# Side-chain changes in an antibody Fv against a bacterial UPF0033 protein

A lone phenylalanine sits among the lysines, arginines and aliphatic side chains of this site on a bacterial UPF0033 domain-containing protein. The site spans helix and strand surfaces, and the binder is a 227-residue antibody Fv.

Target sequence: MTTPQMDITGDVCPMTFVKVKMGLQRVPPLGTLTVRLKEEALKNVISSLKTEGHRVTNVSREEGNFLLEVTKAG

Starting design: VH: QVQLVQSGAEVKKPGASVKVSCKASGYPFTDHHIHWVRQAPGQGLEWMGYINPKDGKTKYNEKFKGKATMTSDTSASTAYMELSSLRSDDTAVYYCARPDDYMPGILAYWGQGTTVTVSS VL: DIVMTQSPSTLSASVGDRVTITCKASQSISIVLAWYQQKPGKAPKLLISDADTLESGVPSRFSGSGSGTEFTLTISSLQPDDFATYFCQQRLQNGVTFGQGTKLEIK

Co-folded model of the target and the binder:
């Protein structure tokens, strides 16, 4: 089990992608952010990340949840 | 535009080895993994693994551990896959592929394929 | 291990037909599912990513749907260019698994 930099399993849309966007503000260009989130949040979070030009470098299934690795746009 | 150009067809005897190349262009080579996918005659697609050209790290489908070795040469923008101890059931088309810009593992760009024929 | 099962294995249809191909995952993959088209002698072509997102240049008659374990690819009005083999694909934990394929043939 990887310890994520951000855990939003306690949040619901739209707060899920709002928090991910806020977390990415602290990440340098091309830096990474790891996020734990619920399955129902994945689609909206991934869609938001793509809209802003970020990359989803990994998606892993983690007992009941998902672990997302994001690489910030350059 | 992103292009992946593979080496030409190979005919080998059982027990030999083969090294297939995949030259990438149109993007910074170390920005994306290179995946390898096998397709035996008349069969479906079978993922073999990938290499990360940035650090040389690989991930293999367990089925191909010990059979396939994936490497890359960043100065040549080229990925390689070597198959060892070839058998007739290794006869297949081997593709290299690069992920989508935003969602790794979703293979947006494909090489033309390299046919490897193993016959006794 | 996540097993991807497509149905049907072979589908015969006529130009103008509406066809549906189903892909089932042995475990939830959320929306991390792609569809590919492959014609004989050619590399696969990505049609749909993230279960329902059409790739640039793919005709609007193609659509995808589903989430979790069950996904569909639909062609609303089959054209001659659409006779091919279709594969679904998942990719969690940097592992990739394809469905066994669905061959779409002219009736």
């Amino acid at each position: 089990m990887t310890t994520p930099q951000m855990d939003i399993t306690g949040d619901v849309c739209p707060m899920t992608f709002v928090k991910v966007k806020m977390g990415l503000q602290r990440v340098p260009p091309l830096g990474t952010l790891t996020v734990r989130l619920k399955e129902e949040a994945l689609k909206n979070v991934i869609s938001s990340l793509k809209t802003e030009g970020h990359r989803v470098t990994n998606v892993s299934r983690e007992e009941g949840n998902f672990l997302l690795e994001v690489t910030k746009a350059g | 535009q992103v292009q992946l150009v593979q080496s030409g067809a190979e005919v080998k005897k059982p027990g030999a080895s083969v090294k297939v190349s995949c030259k990438a262009s149109g993007y910074p080579f170390t920005d994306h993994h290179i995946h390898w996918v096998r397709q035996a005659p008349g069969q479906g697609l079978e993922w073999m693994g990938y290499i990360n050209p940035k650090d040389g790290k690989t991930k293999y489908n367990e089925k191909f551990k010990g059979k396939a070795t994936m490497t890359s040469d960043t100065s040549a923008s080229t990925a390689y896959m070597e198959l060892s101890s070839l058998r007739s059931d290794d006869t297949a088309v081997y593709y290299c592929a690069r992920p989508d810009d935003y969602m790794p593992g979703i293979l947006a760009y494909w090489g033309q394929g390299t046919t490897v024929t193993v016959s006794s | 291990d996540i097993v991807m099962t497509q149905s049907p294995s072979t589908l015969s249809a006529s130009v103008g037909d509406r066809v549906t191909i189903t892909c089932k995952a042995s475990q939830s993959i959320s929306i991390v599912l792609a569809w590919y088209q492959q014609k004989p002698g050619k590399a696969p072509k990505l049609l749909i990513s993230d279960a329902d997102t059409l790739e640039s240049g793919v005709p609007s008659r193609f659509s995808g749907s589903g989430s979790g374990t069950e996904f569909t690819l639909t062609i609303s009005s089959l054209q001659p260019d659409d006779f091919a083999t279709y594969f679904c694909q998942q990719r969690l934990q940097n592992g990739v698994t394809f469905g066994q394929g669905t061959k779409l043939e002219i009736k």

All structures and outcomes here are computed predictions for the interface, not measurements. Binder residues carry H: for the heavy chain or L: for the light chain, and target residues have no prefix. Numbering runs sequentially along each chain, without an antibody numbering scheme. Each variant is made from, and compared with, the working design, meaning the best design so far.

(1) L:L92R replaces a CDR-L3 leucine that rests against V59, R61 and F66. The variant is predicted to bind the target far worse and is dropped. It cannot be placed reliably on the target, so its contacts are unknown. Arginine probably suits this spot poorly because it brings a charge onto a hydrophobic patch, next to the positive R61.

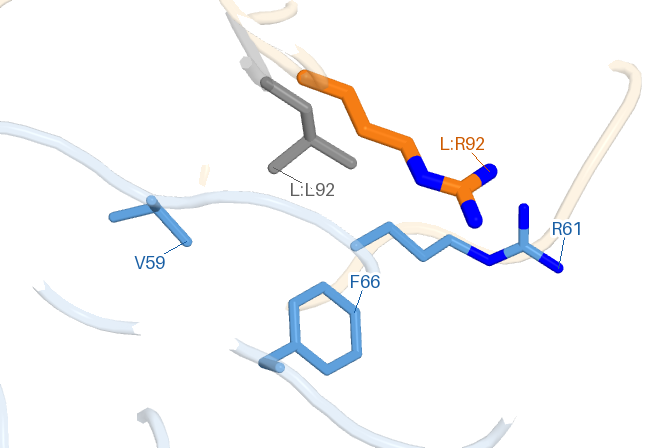
L:L92R overlaid on the working design's pose, with the old side chain gray, the new one orange and target residues V59, R61 and F66 blue. Only one of the repeated predictions is pictured each time, with dashes for its possible hydrogen bonds; the text follows the consensus of the predictions, so the two can differ.

(2) H:D101Y and H:Y102E in CDR-H3 accompany L:D50H in CDR-L2. H:D101 makes a backbone hydrogen bond to R55, H:Y102 touches K50 and G53 and pairs its backbone with V56, and L:D50 forms a salt bridge with K50. The set likely disfavors complex formation strongly and is discarded. No dependable binding geometry emerges. Losing the salt bridge and the tyrosine contacts may both matter, but their effects cannot be separated.

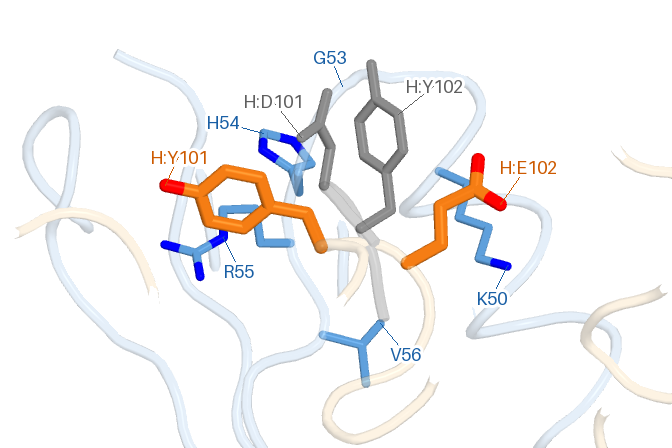
H:Y102E and H:D101Y overlaid on the working design's pose, near K50, R55 and V56.

(3) L:S28Q and L:S30K in CDR-L1 are combined with L:L92Q. L:S28 hydrogen-bonds to E39, L:S30 lies against E39 and F66, and L:L92 covers V59, R61 and F66. With these installed, the binder is expected to prove far inferior, and the working design stands. Its position on the target is uncertain. Longer side chains may crowd CDR-L1, while glutamine offers less hydrophobic surface than leucine.

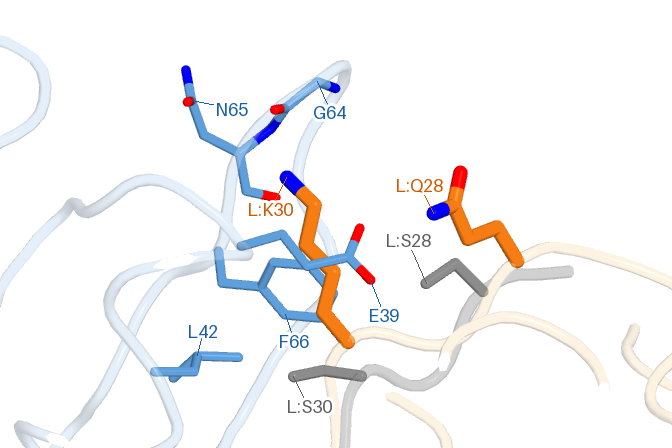
L:S30K and L:S28Q overlaid on the working design's pose, near E39, L42 and F66.

(4) H:P104S, L:S30K and L:Q93W alter three loops. H:P104 touches V56 and T57, L:S30 touches E39 and F66, and L:Q93 contacts S60 and pairs its backbone with V59. Introduced into this binder, the changes are a large predicted setback for binding and are not kept. The modelled complex is too uncertain to assign a cause, although added bulk at either light-chain position is plausible.

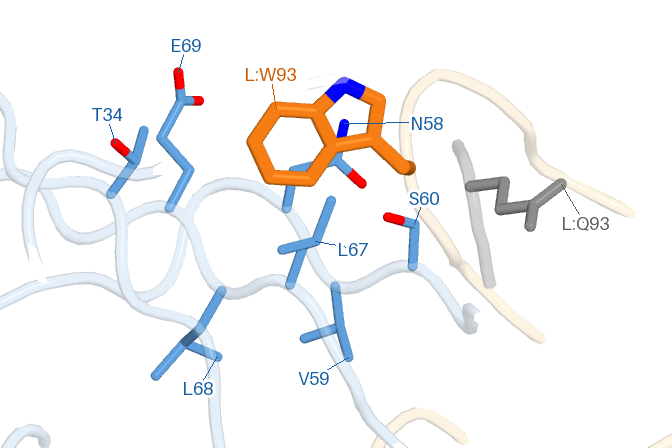
L:Q93W with N58, V59, S60 and neighboring target residues.

(5) H:Y102E, L:Q27E and L:Q93Y replace the tyrosine at K50, G53 and V56, a CDR-L1 glutamine hydrogen-bonded to R61, and the glutamine alongside V59 and S60. With these changes, affinity for the target will probably decrease sharply, so they are set aside. No new contacts can be established. Both glutamates replace residues that touch basic side chains, which suggests that opposite charge alone does not ensure a fit.

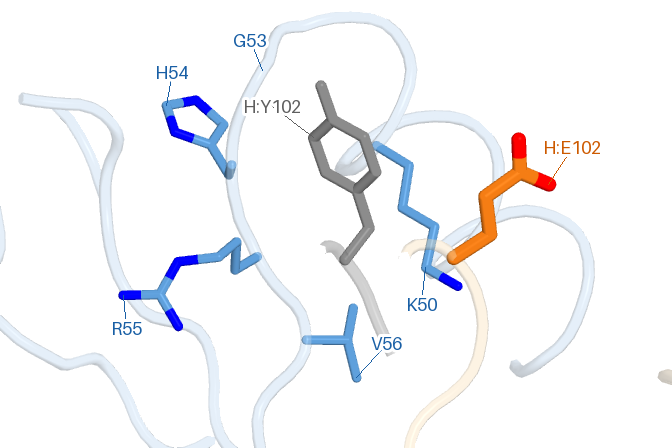
H:Y102E with K50 and the target segment from G53 to V56.

(6) L:S30E alone changes the serine lying against E39 and F66. The variant is predicted to bind the target far worse and is dropped. It finds no well-defined position on the target. Glutamate is probably too long for this close approach, and repulsion from E39 may add to the cost.

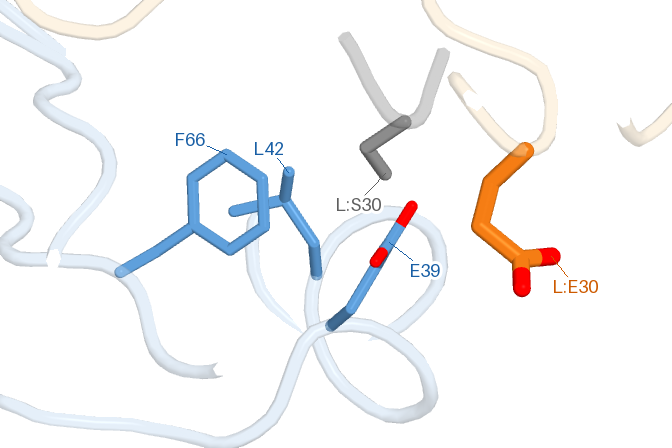
L:S30E with E39, L42 and F66.

(7) H:H32F, H:Y102T and L:Q93N replace a CDR-H1 histidine hydrogen-bonded to R55 and the two residues whose backbones pair with V56 and V59. The set likely leaves complex formation about unaffected and is not adopted. H:F32 has no steady contact, and H:T102 loses the contacts with K50 and G53 but keeps the backbone bond to V56. L:N93 reproduces the glutamine's contacts. The preserved backbone pairing may matter more than the tyrosine ring or the histidine's hydrogen bond.

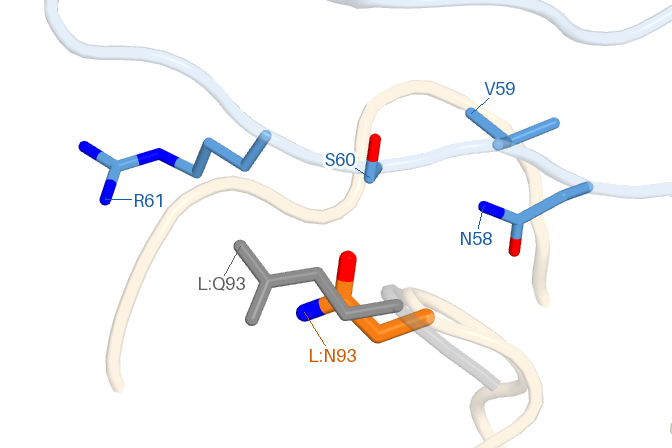
L:Q93N beside the target strand from N58 to R61.

(8) L:I31L exchanges a CDR-L1 isoleucine, which leans on the helix residue K43, for its isomer. With L:I31L installed, the binder is expected to prove far inferior, so isoleucine stays. No reliable contacts are available to explain so large an effect. Since size and hydrophobicity hardly change, the fit may depend on isoleucine's branching close to the backbone.

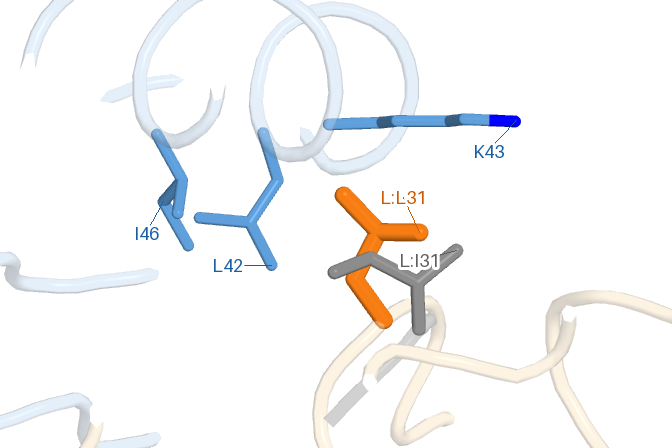
L:I31L with L42, K43 and I46.

(9) H:Y102G, L:L92W and L:Q93N change the tyrosine at K50, G53 and V56 and the CDR-L3 pair that covers V59, S60, R61 and F66. Together they are a large predicted setback for binding and are discarded. The binding geometry is unresolved. Because L:Q93N is tolerated in variant 7, the likelier causes are a CDR-H3 loosened by glycine or a tryptophan too large for the leucine's place.

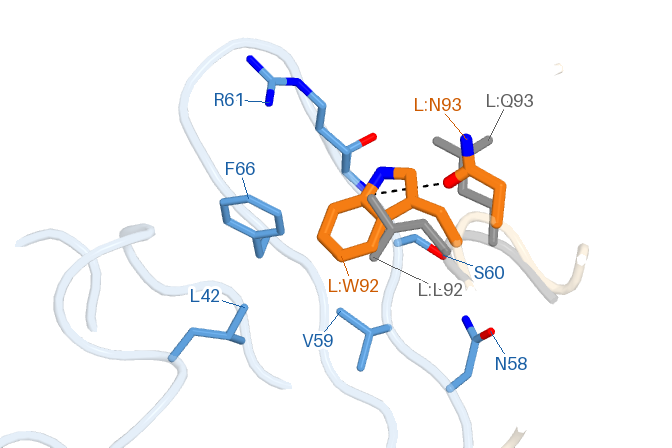
L:L92W and L:Q93N with V59, S60, R61 and F66.

(10) H:H32K replaces the histidine that hydrogen-bonds to R55. With this change, affinity will probably decrease, and histidine is retained. The variant has no trustworthy placement. Phenylalanine gives up the same hydrogen bond in variant 7 without a net penalty, so repulsion between lysine and R55 is a more plausible cause than the missing bond.

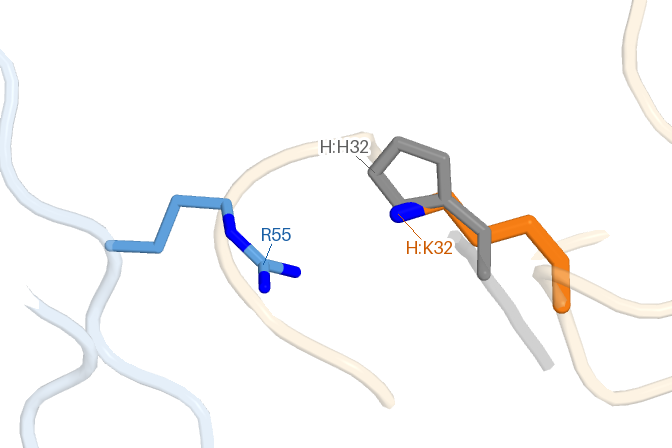
H:H32K with target residue R55.

(11) L:S28H, L:S30K and L:R91T replace both serines at E39, the second of which also touches F66, and a CDR-L3 arginine hydrogen-bonded to the T57 backbone. The variant is predicted to bind the target far worse and is dropped. Its contacts cannot be determined. L:S30K recurs from variants 3 and 4, which makes it a suspect, although none of these combinations isolates it.

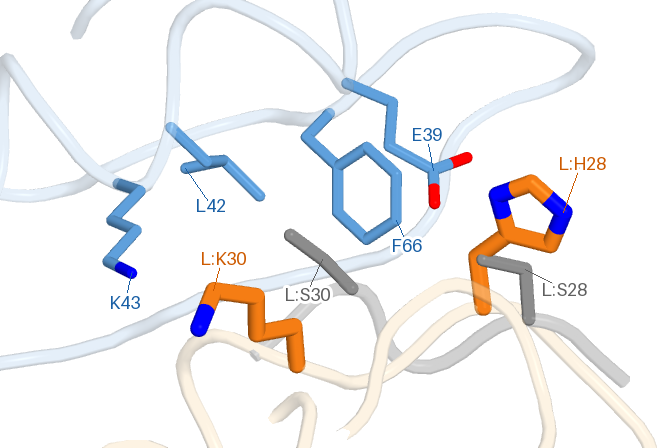
L:S30K and L:S28H overlaid on the working design's pose, near E39, K43 and F66.

(12) L:S28A removes the hydroxyl from the serine that hydrogen-bonds to E39. The change likely disfavors complex formation strongly and is not kept. The modelled binder has no settled position. Alanine is too small to add crowding, so the result suggests that this end of CDR-L1 depends on a polar contact with the target.

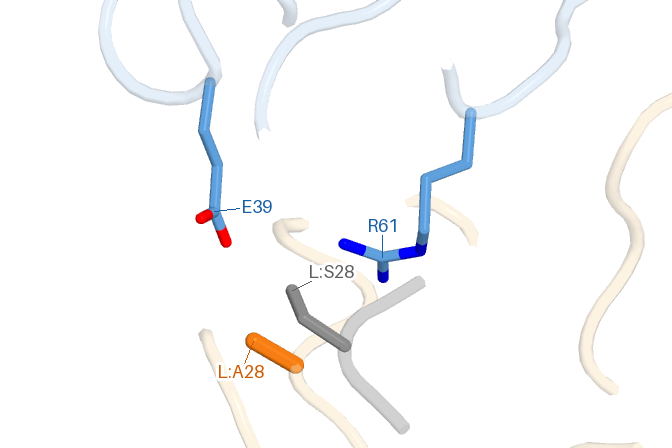
L:S28A with E39 and R61.

(13) L:S30R puts a long, positive side chain in place of the serine against E39 and F66. With L:S30R installed, the binder is expected to prove far inferior, and serine stays. No reliable complex emerges, although arginine could in principle pair with E39. As glutamate also fares badly here, size explains the results better than the sign of the charge.

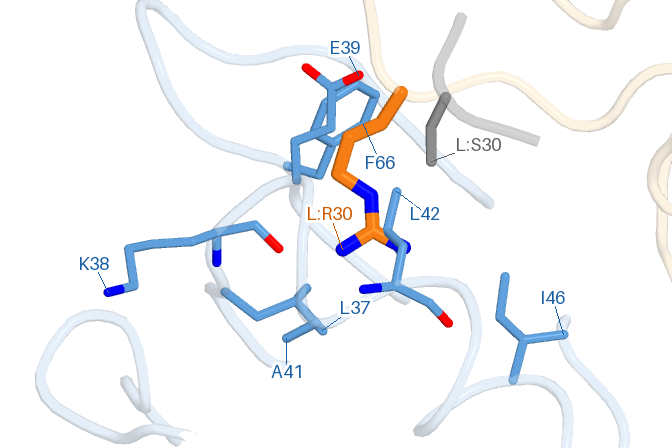
L:S30R overlaid on the working design's pose, near E39, L42 and F66.

(14) H:P104D replaces the CDR-H3 proline that rests on V56 and T57. Introduced into this binder, it is a large predicted improvement for binding, and the variant becomes the working design. H:D104 keeps the T57 contact, forms a salt bridge with R55 and makes a backbone-to-backbone hydrogen bond with V56, while H:D101 loses its backbone bond to R55. The gain probably has two sources: the carboxylate complements the arginine, and the backbone now has an amide hydrogen, which proline lacks, to offer the target strand.

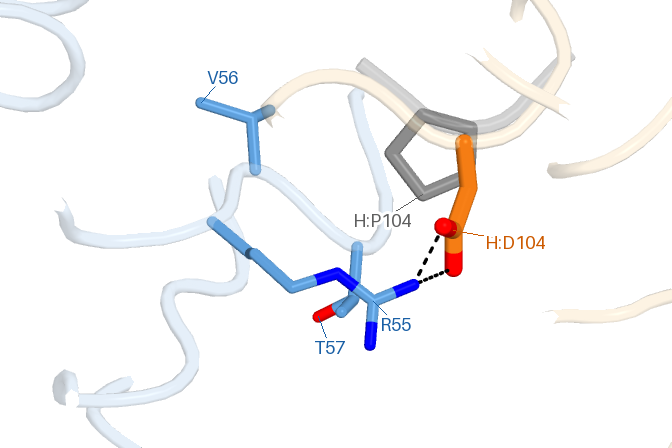
H:P104D with R55, V56 and T57.

(15) H:Y102T, H:M103D and H:G105R flank the new aspartate. H:Y102 touches K50 and G53 and pairs with V56, H:M103 lies against I46, K50 and V56, and H:G105 has no lasting contact. With these changes, affinity will probably increase, and all three are carried forward. H:T102 keeps the K50 contact and the V56 bond, H:D103 touches both residues and forms a salt bridge with K50, and H:R105 hydrogen-bonds to N58. Elsewhere, L:L92 gains contact with S60, L:R91 comes near the like-charged K50, and L:N94 loses a backbone bond to N58. The new polar contacts plausibly outweigh these costs, but no single change can be credited.

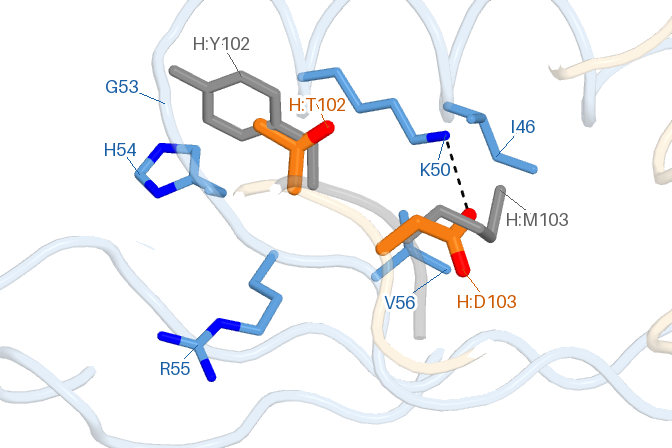
H:Y102T and H:M103D with I46, K50, G53 and V56.

(16) H:R105Q, L:S28D and L:Q93N are made together. H:R105 hydrogen-bonds to N58, L:S28 bonds to E39 and through its backbone to R61, and L:Q93 has no steady contact in the working design. Carrying these changes, the binder forms a modelled interaction stronger than that of the working design, which it replaces. H:Q105 only grazes T57. L:D28 lies against R61 in a salt bridge, despite the nearby negative E39. L:N93 pairs with the V59 backbone and touches S60, and L:N94 regains its bond to N58. H:D103 loses contact with V56, and L:R91 is no longer close to K50. The salt bridge and the restored pairing along the strand may share responsibility.

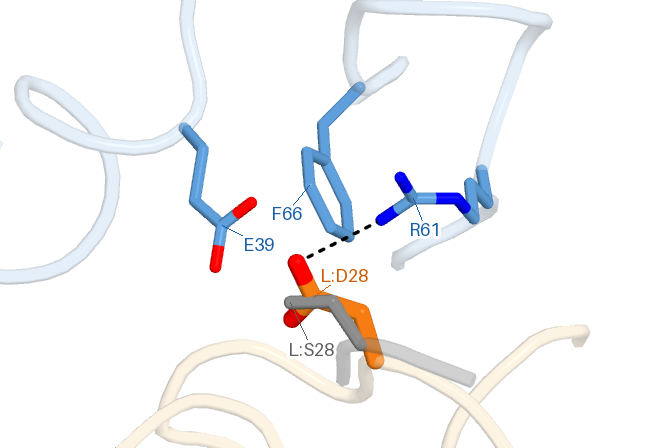
L:S28D with E39, R61 and F66.

(17) H:T102S and H:D103M are combined with L:T53D in CDR-L2. H:T102 now touches K50 and G53 and pairs with V56, H:D103 bridges to K50, and L:T53 has no persistent contact. The set likely disfavors complex formation and is discarded. H:S102 loses only the G53 contact, H:M103 returns to I46, K50 and V56, and L:D53 forms its own salt bridge with K50. The light chain gains hydrogen bonds to E39, K43 and R61, while H:D104 and L:N94 fit less closely against R55 and N58. These mixed contacts do not clearly explain the result, though K50 may be better met from CDR-H3.

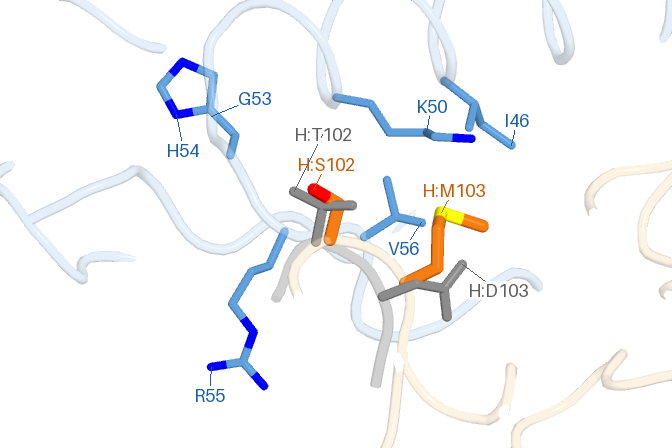
H:T102S and H:D103M with I46, K50, G53 and V56.

(18) L:D28S, L:R91Y and L:G95T replace the aspartate bridged to R61, an arginine that now only brushes V56 through V59, and a CDR-L3 glycine without steady contact. With these installed, the binder is expected to prove about equivalent, and the working design stands. L:S28 hydrogen-bonds to E39 again, and neither L:Y91 nor L:T95 engages the target steadily. L:Q27 gains a hydrogen bond to R61, H:Q105 gains one to the T57 backbone, and H:D103 touches V56. These contacts, with relief of the repulsion near E39, may offset the lost salt bridge.

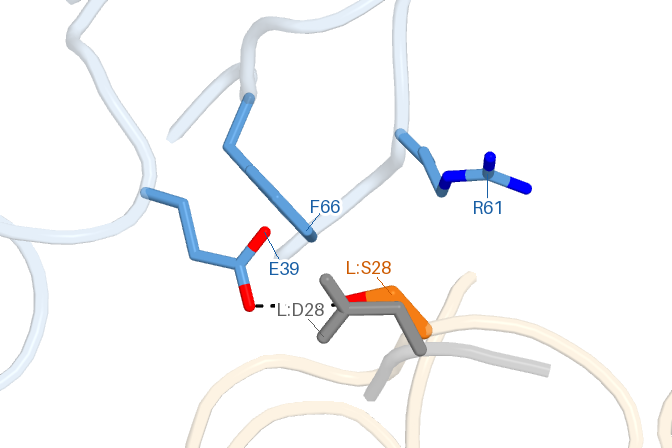
L:D28S with E39, R61 and F66.

The best design overall is variant 16, which has a confidently modelled interface and is predicted to bind far better than the starting design. Its net changes are H:Y102T, H:M103D, H:P104D, H:G105Q, L:S28D and L:Q93N.

Final design: VH: QVQLVQSGAEVKKPGASVKVSCKASGYPFTDHHIHWVRQAPGQGLEWMGYINPKDGKTKYNEKFKGKATMTSDTSASTAYMELSSLRSDDTAVYYCARPDDTDDQILAYWGQGTTVTVSS VL: DIVMTQSPSTLSASVGDRVTITCKASQDISIVLAWYQQKPGKAPKLLISDADTLESGVPSRFSGSGSGTEFTLTISSLQPDDFATYFCQQRLNNGVTFGQGTKLEIK

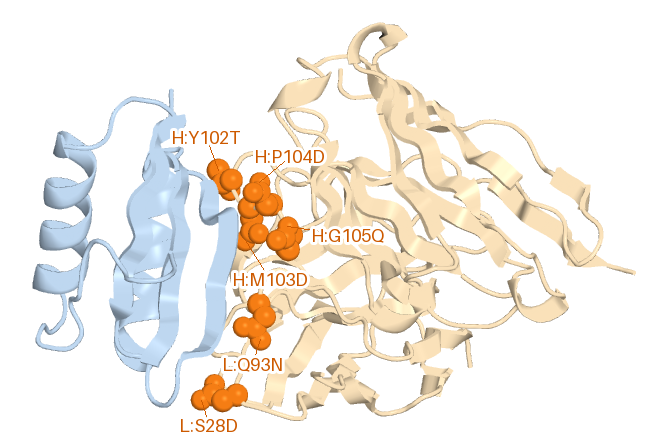
The final complex, with the target pale blue, the binder pale orange and the side chains that differ from the start as orange spheres.

The predictions favor a binder that pairs its backbone with the target at V56 and V59 and meets the surrounding basic residues with aspartates. The clearest case is H:D104 at R55, the only gain traced to a single change. H:D103 and L:D50 meet K50, and L:D52 meets K43. Threonine at H:102 and asparagine at L:93 support the backbone pairing without much bulk. At L:28 the models favor a short polar residue, either aspartate toward R61 or serine toward E39. They also favor keeping a small serine at L:30, isoleucine at L:31 against K43, and leucine at L:92 over V59 and F66.

The predictions disfavor long side chains of either charge at L:30, alanine at L:28, leucine at L:31, and positive charge beside the target's arginines at L:92 or H:32. Glutamate or glycine at H:102 and aromatic residues at L:92 or L:93 also appear unfavorable, though that evidence comes only from combined changes.